Substitutions in a minibinder against the spore protease YyaC

Target, YyaC from Bacillales: MAAFLNTLIQQASREQREVVFLCIGSDRSIGDALGPLVGTMLLEAGVTHRVYGTLEEPVHAFNLEPTLKAIKRQFRQPLIIGIDAGLGEKEQVGAVILKEGPLLPGRALQKMLPPVGDYHLTGVVNYLDPLPATQFLNDTRLYTVRKLAKTIVDVIAGAG

Starting binder, 91 residues: HRRFAPDAEVFLMLNPDGSYSLYAARAGDEENARPLGPLPTETVEELARKGISLTEILARMRELADIYEDAPPAELARIMERAVRELLASR

Co-folded model of the target and the binder:
């Protein structure tokens, strides 16, 4: 995975494109904090590329569009790599997903939000319980989010 | 029986055990993703070094066979492995 990101970053450098990590989420739930936690940890690890979305200054549904506009005004042809949390199958909890193409933010609010980024990384923070009566037992663990954040940061740092 | 939609996306999964898998789903329908099979780490690294995109893998798979949403997993894995092998050989 780091090798794919390295290829993208090296190509962006040759084209004089700024690489921007856009970490999406909020601290309103443990699962949605993955993006902001990754952003904070990237800054602490000394990543040289621009990072948007941290625990202190999160990028979420309500400020995403103005943040995207500001990035596109500030940087020439930015390569935007989106980072967010997602759900998956039980066996996929703790996995990191790399997708090519824009992230479509929020399934519930997709009409109100623009497509985000050129590539994206998703951490699978939990699974969806098919039985509504047991859904509350699937609370996202902070441990899972922290471990995913470290994995994502290590992948990004390994890419250079 | 439905074929994979033309707008289906491929994504690379780094599993919790450190292994890699490929999946395909329609945009916004990732809960219904179909496994395309495992990839060795060295194969993932070679694909990256040669600049072979995840989208190219699915496109090559469709050239090799008709792919249906209900295809057996072993069949998808064989088609995916052949597509990857041919892309690596051609690049």
């Amino acid at each position: 995975m780091a090798a794919f990101l390295n290829t993208l970053i090296q190509q962006a450098s040759r084209e004089q494109r700024e690489v921007v990590f856009l970490c999406i989420g909020s601290d309103r739930s443990i699962g949605d904090a993955l993006g902001p936690l990754v952003g904070t940890m990237l800054l602490e690890a000394g990543v040289t590329h621009r990072v948007y979305g941290t625990l202190e200054e999160p990028v979420h549904a309500f400020n995403l569009e103005p943040t995207l506009k500001a990035i596109k005004r500030q940087f020439r042809q930015p390569l935007i790599i989106g980072i967010d949390a997602g759900l998956g199958e039980k066996e996929q909890v703790g996995a990191v997903i790399l997708k090519e193409g824009p992230l479509l933010p929020g399934r519930a609010l997709q009409k109100m939000l623009p497509p985000v980024g050129d590539y994206h990384l998703t951490g699978v923070v939990n699974y969806l319980d098919p039985l509504p009566a047991t859904q509350f037992l699937n609370d996202t663990r902070l441990y899972t989010v922290r471990k995913l954040a470290k994995t994502i940061v290590d992948v990004i740092a390994g890419a250079g | 029986h439905r074929r994979f939609a033309p707008d289906a996306e491929v994504f690379l999964m780094l599993n919790p055990d450190g292994s890699y898998s490929l999946y395909a789903a329609r945009a916004g329908d990732e809960e219904n993703a179909r496994p395309l099979g495992p990839l060795p780490t060295e194969t993932v690294e070679e694909l990256a070094r040669k600049g072979i995109s995840l989208t190219e893998i699915l496109a090559r798979m469709r050239e090799l066979a008709d792919i249906y949403e209900d295809a057996p997993p072993a069949e998808l894995a064989r088609i995916m492995e052949r597509a990857v092998r041919e892309l690596l050989a051609s690049r």

The site centres on a target strand, G94 to E100, and a helix carrying A3, F4 and T7. The binder's first strand pairs with the target strand, while its helices meet F4 and E100. All structures and binding effects here are computed, and none is an experimental finding. Each variant is compared with the parent, the best design so far, and substitutions always refer to the binder.

Is complex formation predicted to be favoured or disfavoured by F11L+L12F+Y20L+A48G? Strongly disfavoured. The parent's F11 lies against target I97 and K99, L12 against M1 and F4, and A48 against A3 and F4. Leucine cannot reproduce Y20's hydrogen bond to the target's M1 backbone, and glycine may loosen the binder's first helix. No reliable complex emerges.

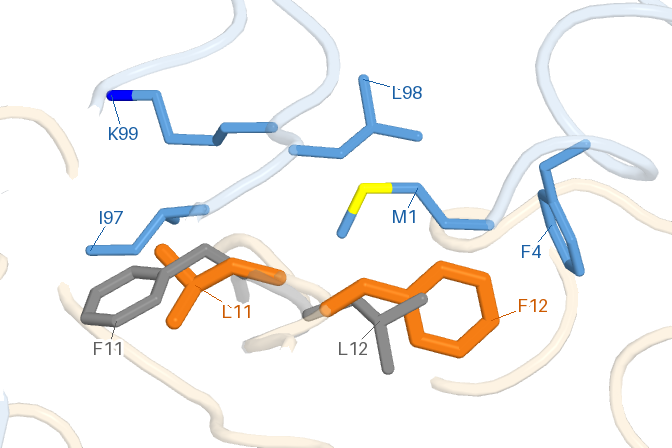
L12F and F11L, with old side chains gray, new ones orange, and target M1, F4, I97 and K99 blue. Here and below, any dashes link polar atoms that lie close in one sampled model; only those that persist from model to model count as bonds in the text.

True or false: F11L+L47T changes predicted binding very little. False; it deteriorates sharply, leaving placement uncertain. Leucine offers target I97 and K99 less surface than phenylalanine. The binder's L47 only grazes target F4, but a polar, branched threonine could unsettle its helix.

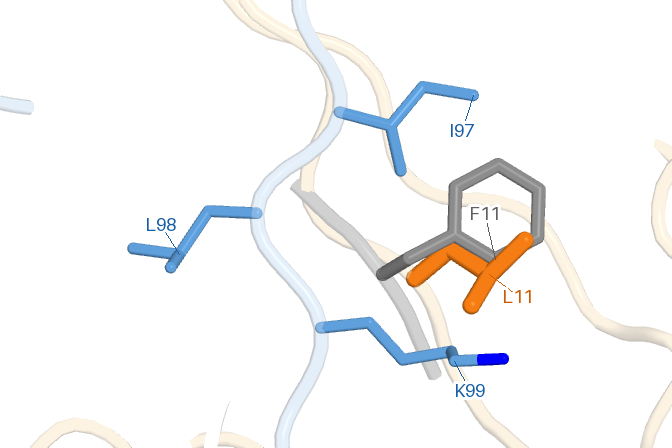
F11L beside target I97, L98 and K99.

What is the expected outcome of P16K+V44F+A48H+R49Y? Probably much weaker binding, with no dependable pose. In the parent, V44 and A48 rest on target F4, loop residue P16 on G94 and A95, and R49 skims T7. The new rings at 44 and 48 may crowd the target helix.

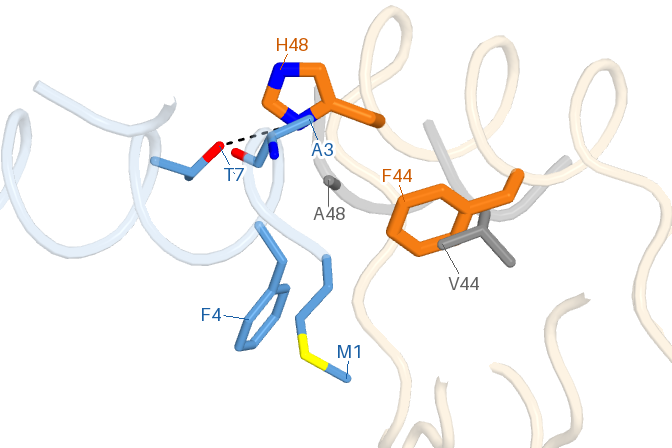
A48H and V44F near target A3, F4 and T7.

If L14V+Y20F were made, would predicted binding suffer? Yes, badly, with no convincing complex. The binder's L14 pairs with target V96 through its backbone, which valine could also do. Phenylalanine, however, lacks the hydroxyl that Y20 offers the target's M1 backbone. That loss or the shorter side chain at 14 could be responsible.

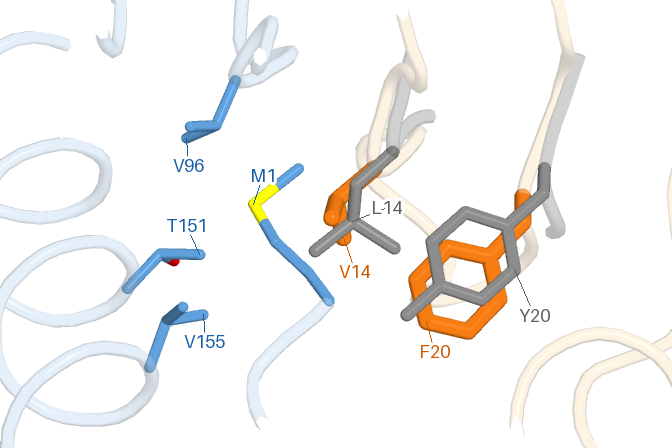
L14V and Y20F with target M1, V96 and T151.

Following L12K+L14S+E30N+A48I, how does the binder compare with the parent? It is predicted to bind far worse and cannot be placed reliably. Lysine brings charge to the greasy patch at target M1 and F4, asparagine gives up E30's salt bridges to target K99 and R107, and positions 14 and 48 both change size.

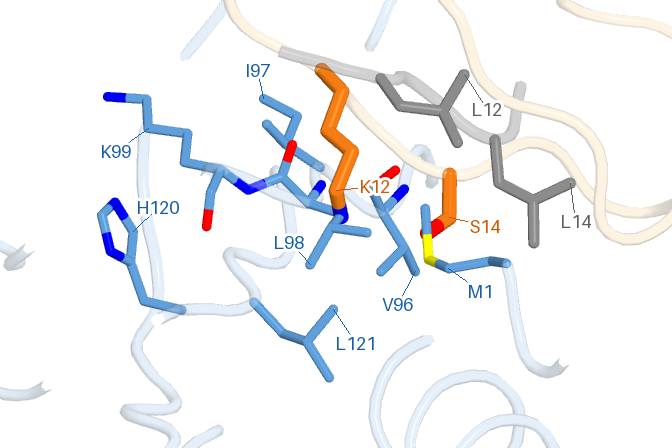
L12K and L14S overlaid on the parent's pose, near target M1, V96 and L98.

Does the model favour or disfavour complex formation after E9D+L14G+I52V+L54M? It strongly disfavours it and finds no trustworthy pose. The parent's E9 and I52 are marginal contacts, whereas L54 touches target F4 and E100. Glycine at 14 may make the strand too flexible to pair with target V96.

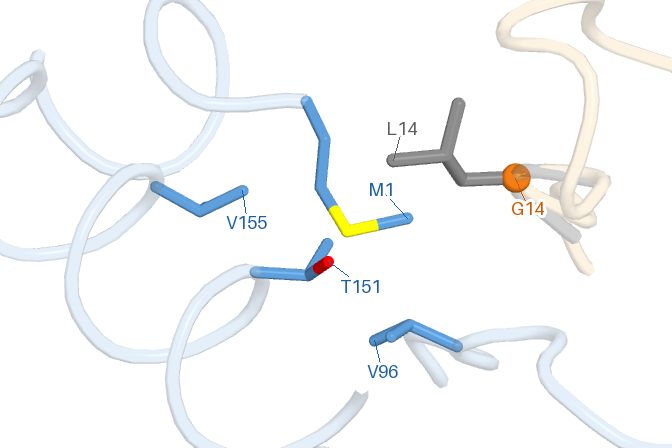
L14G near target M1, V96 and T151.

True or false: L12K+P16I leaves predicted binding nearly unchanged. False; it falls steeply, and docking becomes uncertain. Lysine is probably a poor partner for target M1 and F4, while losing proline may relax the loop that meets target G94 and A95.

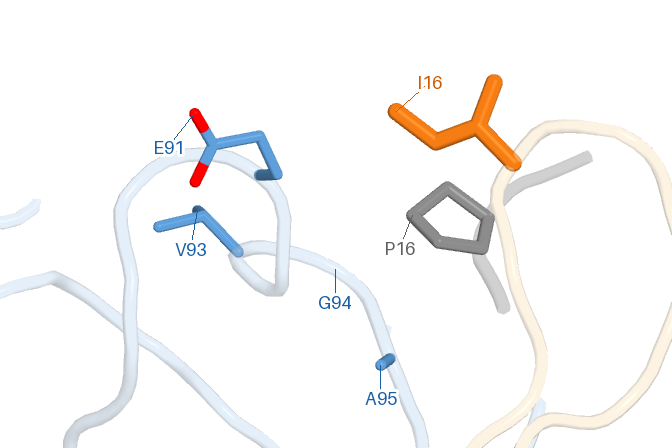
P16I overlaid on the parent's pose, beside target G94 and A95.

What should be expected from E9Q+L12Q+Y23I+A48E? Probably greatly diminished binding. The binder's Q12 keeps the backbone pairing with target L98 and hydrogen-bonds to M1, while I23 reaches I97. But binder positions 12, 44 and 54 all lose target F4, and the backbone hydrogen bonds from 48 to T7 and from 54 to E100 disappear. Strand pairing seems insufficient without nonpolar cover for F4.

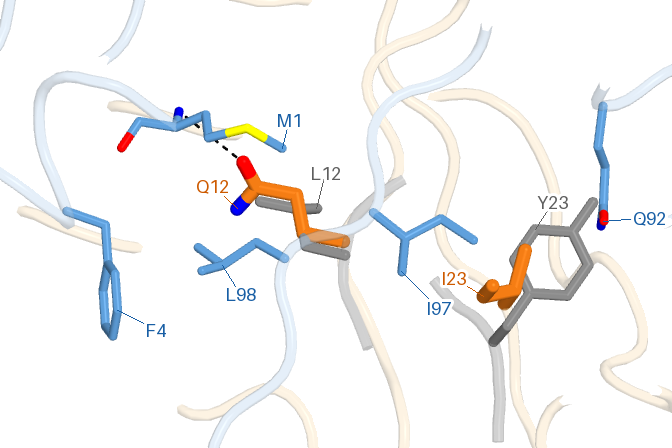
L12Q and Y23I with target M1, F4, Q92 and I97.

Would A27V+E31Y harm predicted binding? No, it would hold about steady. Both lie in a binder loop, where position 27 still just brushes target L104. Tyrosine loses E31's salt bridge to target R107 but stays against that residue, suggesting the charge pair is dispensable.

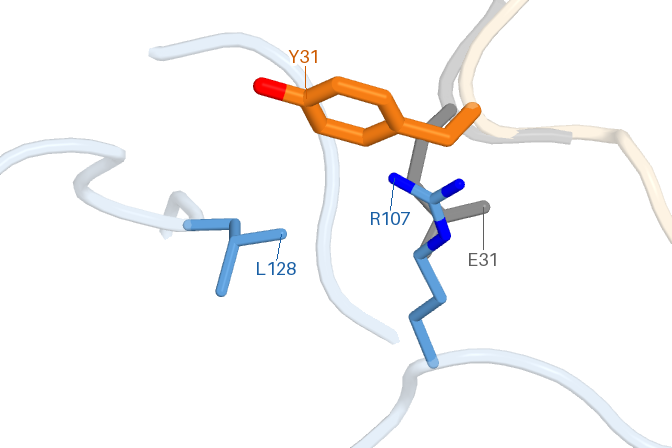
E31Y near target R107 and L128.

After L12A+L14N+Y23R+R49S, how does the binder compare? It is predicted to bind far worse, with no credible pose. The parent's Y23 and R49 have only glancing contacts. Likelier causes are the loss of leucine's bulk against target M1 and F4, and asparagine's poor strand-forming tendency opposite V96.

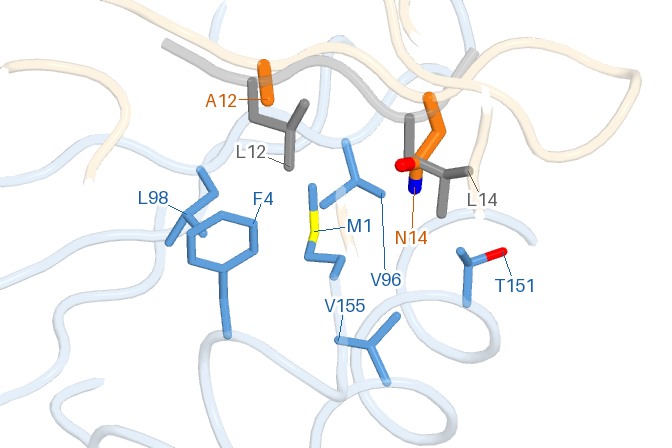
L12A and L14N overlaid on the parent's pose, near target M1, F4 and V96.

Is the modelled complex favoured or disfavoured by Y23L+S53M? Disfavoured. The binder's L23 only skims target Q92 and I97, while M53 settles against E100 and Y119, going beyond serine's faint contact. The contacts do not explain the decline.

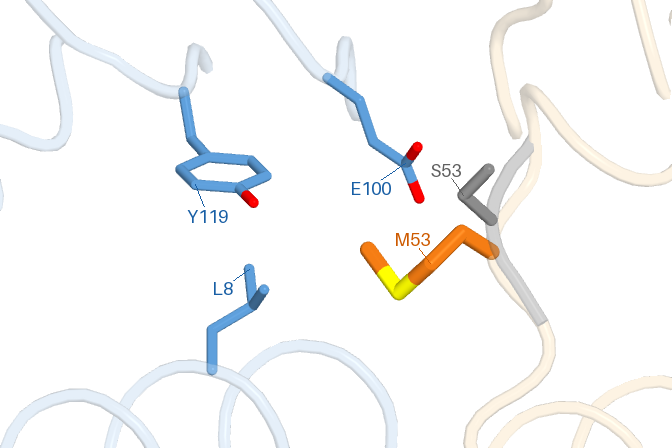
S53M near target L8, E100 and Y119.

True or false: N15F+Y23R+E30K+L54A hardly alters predicted binding. False; it deteriorates greatly. The binder's F15 and R23 remain peripheral. K30 loses the salt bridges to target K99 and R107, which would be expected to repel it. A54 touches target F4 and L8 but leaves E100, and the binder's P16 slips off A95.

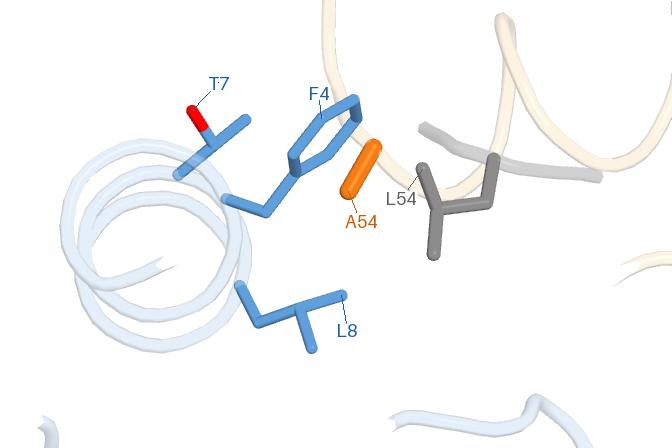
L54A, with the parent overlaid on the new pose, near target F4, T7 and L8.

What is the expected result of E9L+F11N+E31M+R49K? Probably little change in binding. The binder's N11 still lies against target I97 and K99, so a ring is not essential in this combination. M31 trades target R107 for L128, L9 and K49 stay marginal, and the binder's L47 closes on F4, perhaps offsetting any loss.

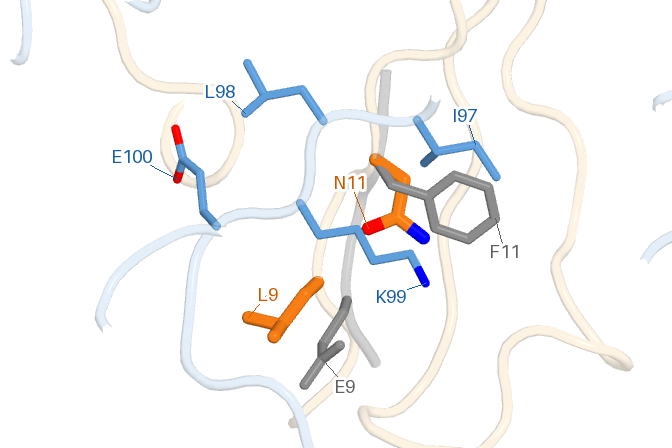
F11N and E9L beside target I97, K99 and E100.

If F11K+A48W were made, would predicted binding suffer? Yes, severely, with no reliable placement. Lysine puts a positive charge beside target K99, and tryptophan is probably too large where alanine sits close against A3, F4 and T7.

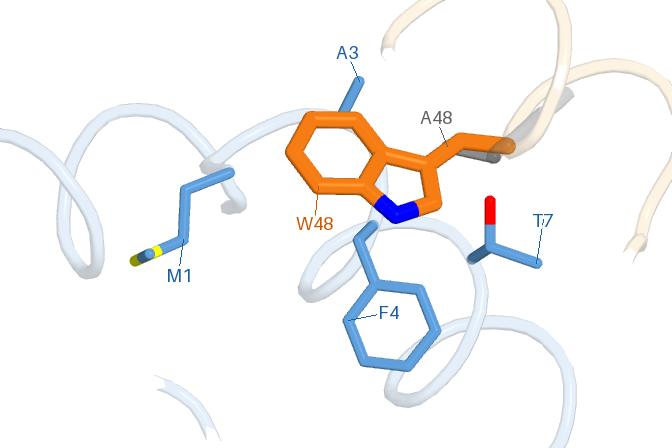
A48W near target A3, F4 and T7.

Following F11W+Y23W+L54F+S90A, how does the binder compare with the parent? It is predicted to bind better, and becomes the new parent. The binder's F54 keeps target F4 and E100 and adds L98, plausibly filling nonpolar space between helix and strand. W11 retains target I97 and K99, W23 only brushes Q92, and A90 makes no lasting contact. No single substitution can be credited.

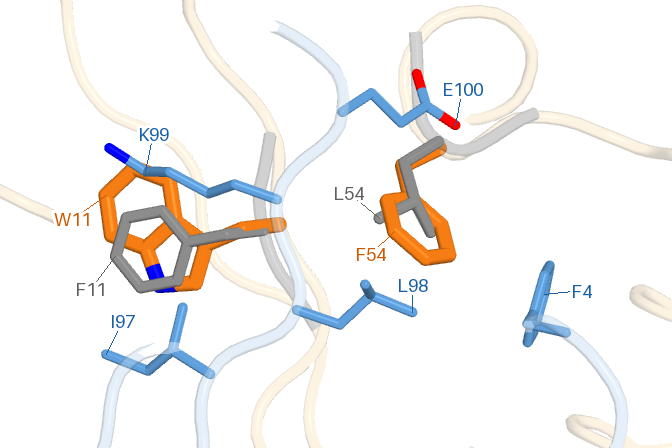
L54F and F11W with target F4, I97, L98, K99 and E100.

Is complex formation predicted to be favoured by M13F+L14Y+P16L+F54T? No, it is strongly disfavoured, and the pose is uncertain. The parent's M13 fits along target Q92, A95 and I97. Rings at 13 and 14 may crowd the paired strands, leucine removes proline's rigidity, and threonine probably cannot span target F4 and L98.

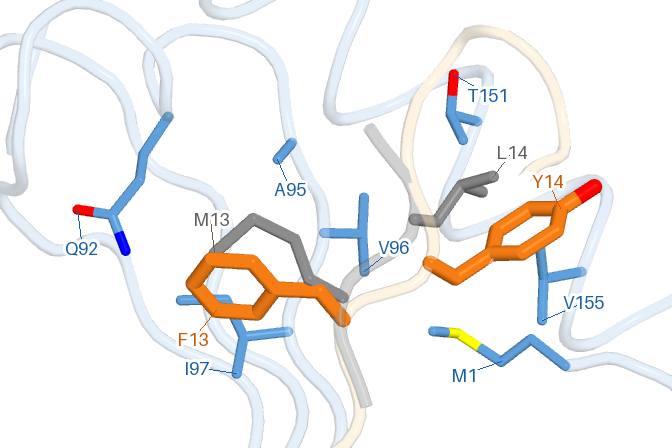
M13F and L14Y near target Q92, A95, V96 and I97.

True or false: M13D+W23I+E30R+A48Q has little effect on predicted binding. False; it drops steeply, with no dependable complex. Aspartate brings charge to target A95 and I97, and glutamine adds bulk beside F4. Arginine faces positive K99 and R107, which this parent's E30 only grazes.

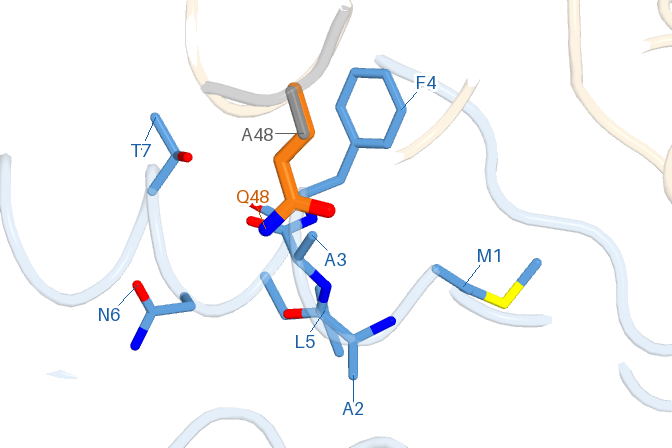
A48Q overlaid on the parent's pose, near target A3, F4 and T7.

What is the expected outcome of A24I+E30D? Probably improved binding, and both substitutions are kept. The shorter D30 forms a salt bridge with target K99, while the binder's E9 loses the one it makes in this parent. I24 has no steady target contact but may stiffen the second strand. Their contributions cannot be separated.

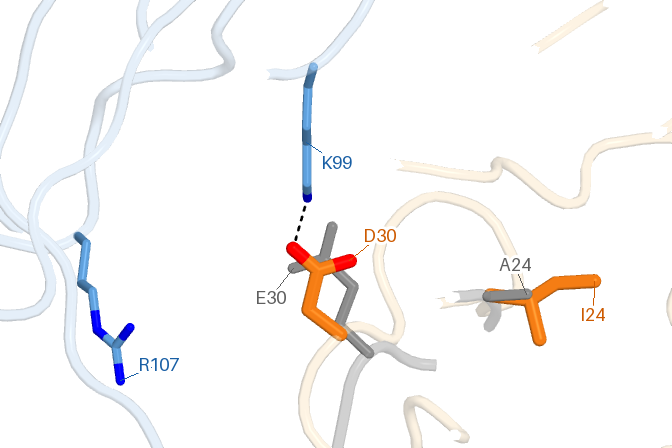
E30D and A24I with target K99 and R107.

The best design overall carries F11W+Y23W+A24I+E30D+L54F+S90A. It has a confidently modelled interface and is predicted to bind far better than the start.

Final binder: HRRFAPDAEVWLMLNPDGSYSLWIARAGDDENARPLGPLPTETVEELARKGISFTEILARMRELADIYEDAPPAELARIMERAVRELLAAR

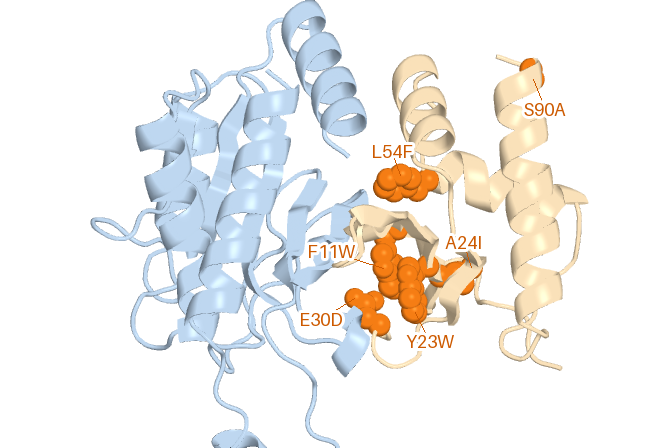
The final complex, with the target pale blue, the binder pale orange and side chains that differ from the start as orange spheres.

The predictions favor a binder strand that pairs with target V96 and L98 through L14 and L12, with M13 and P16 alongside and Y20 bonding to the target's M1 backbone. They favor nonpolar cover for target F4 from L12, V44, a small A48 and a large F54 that also reaches L98. Beside target K99, tryptophan at binder position 11 and aspartate at 30 suit the best design, while 31 tolerates uncharged replacements.

The predictions argue against polar residues at 12, bulk at 48, small residues at 54, positive charge facing target K99, and disturbing positions 13, 14 and 16. Every variant combines substitutions, so these preferences for individual positions remain inferences.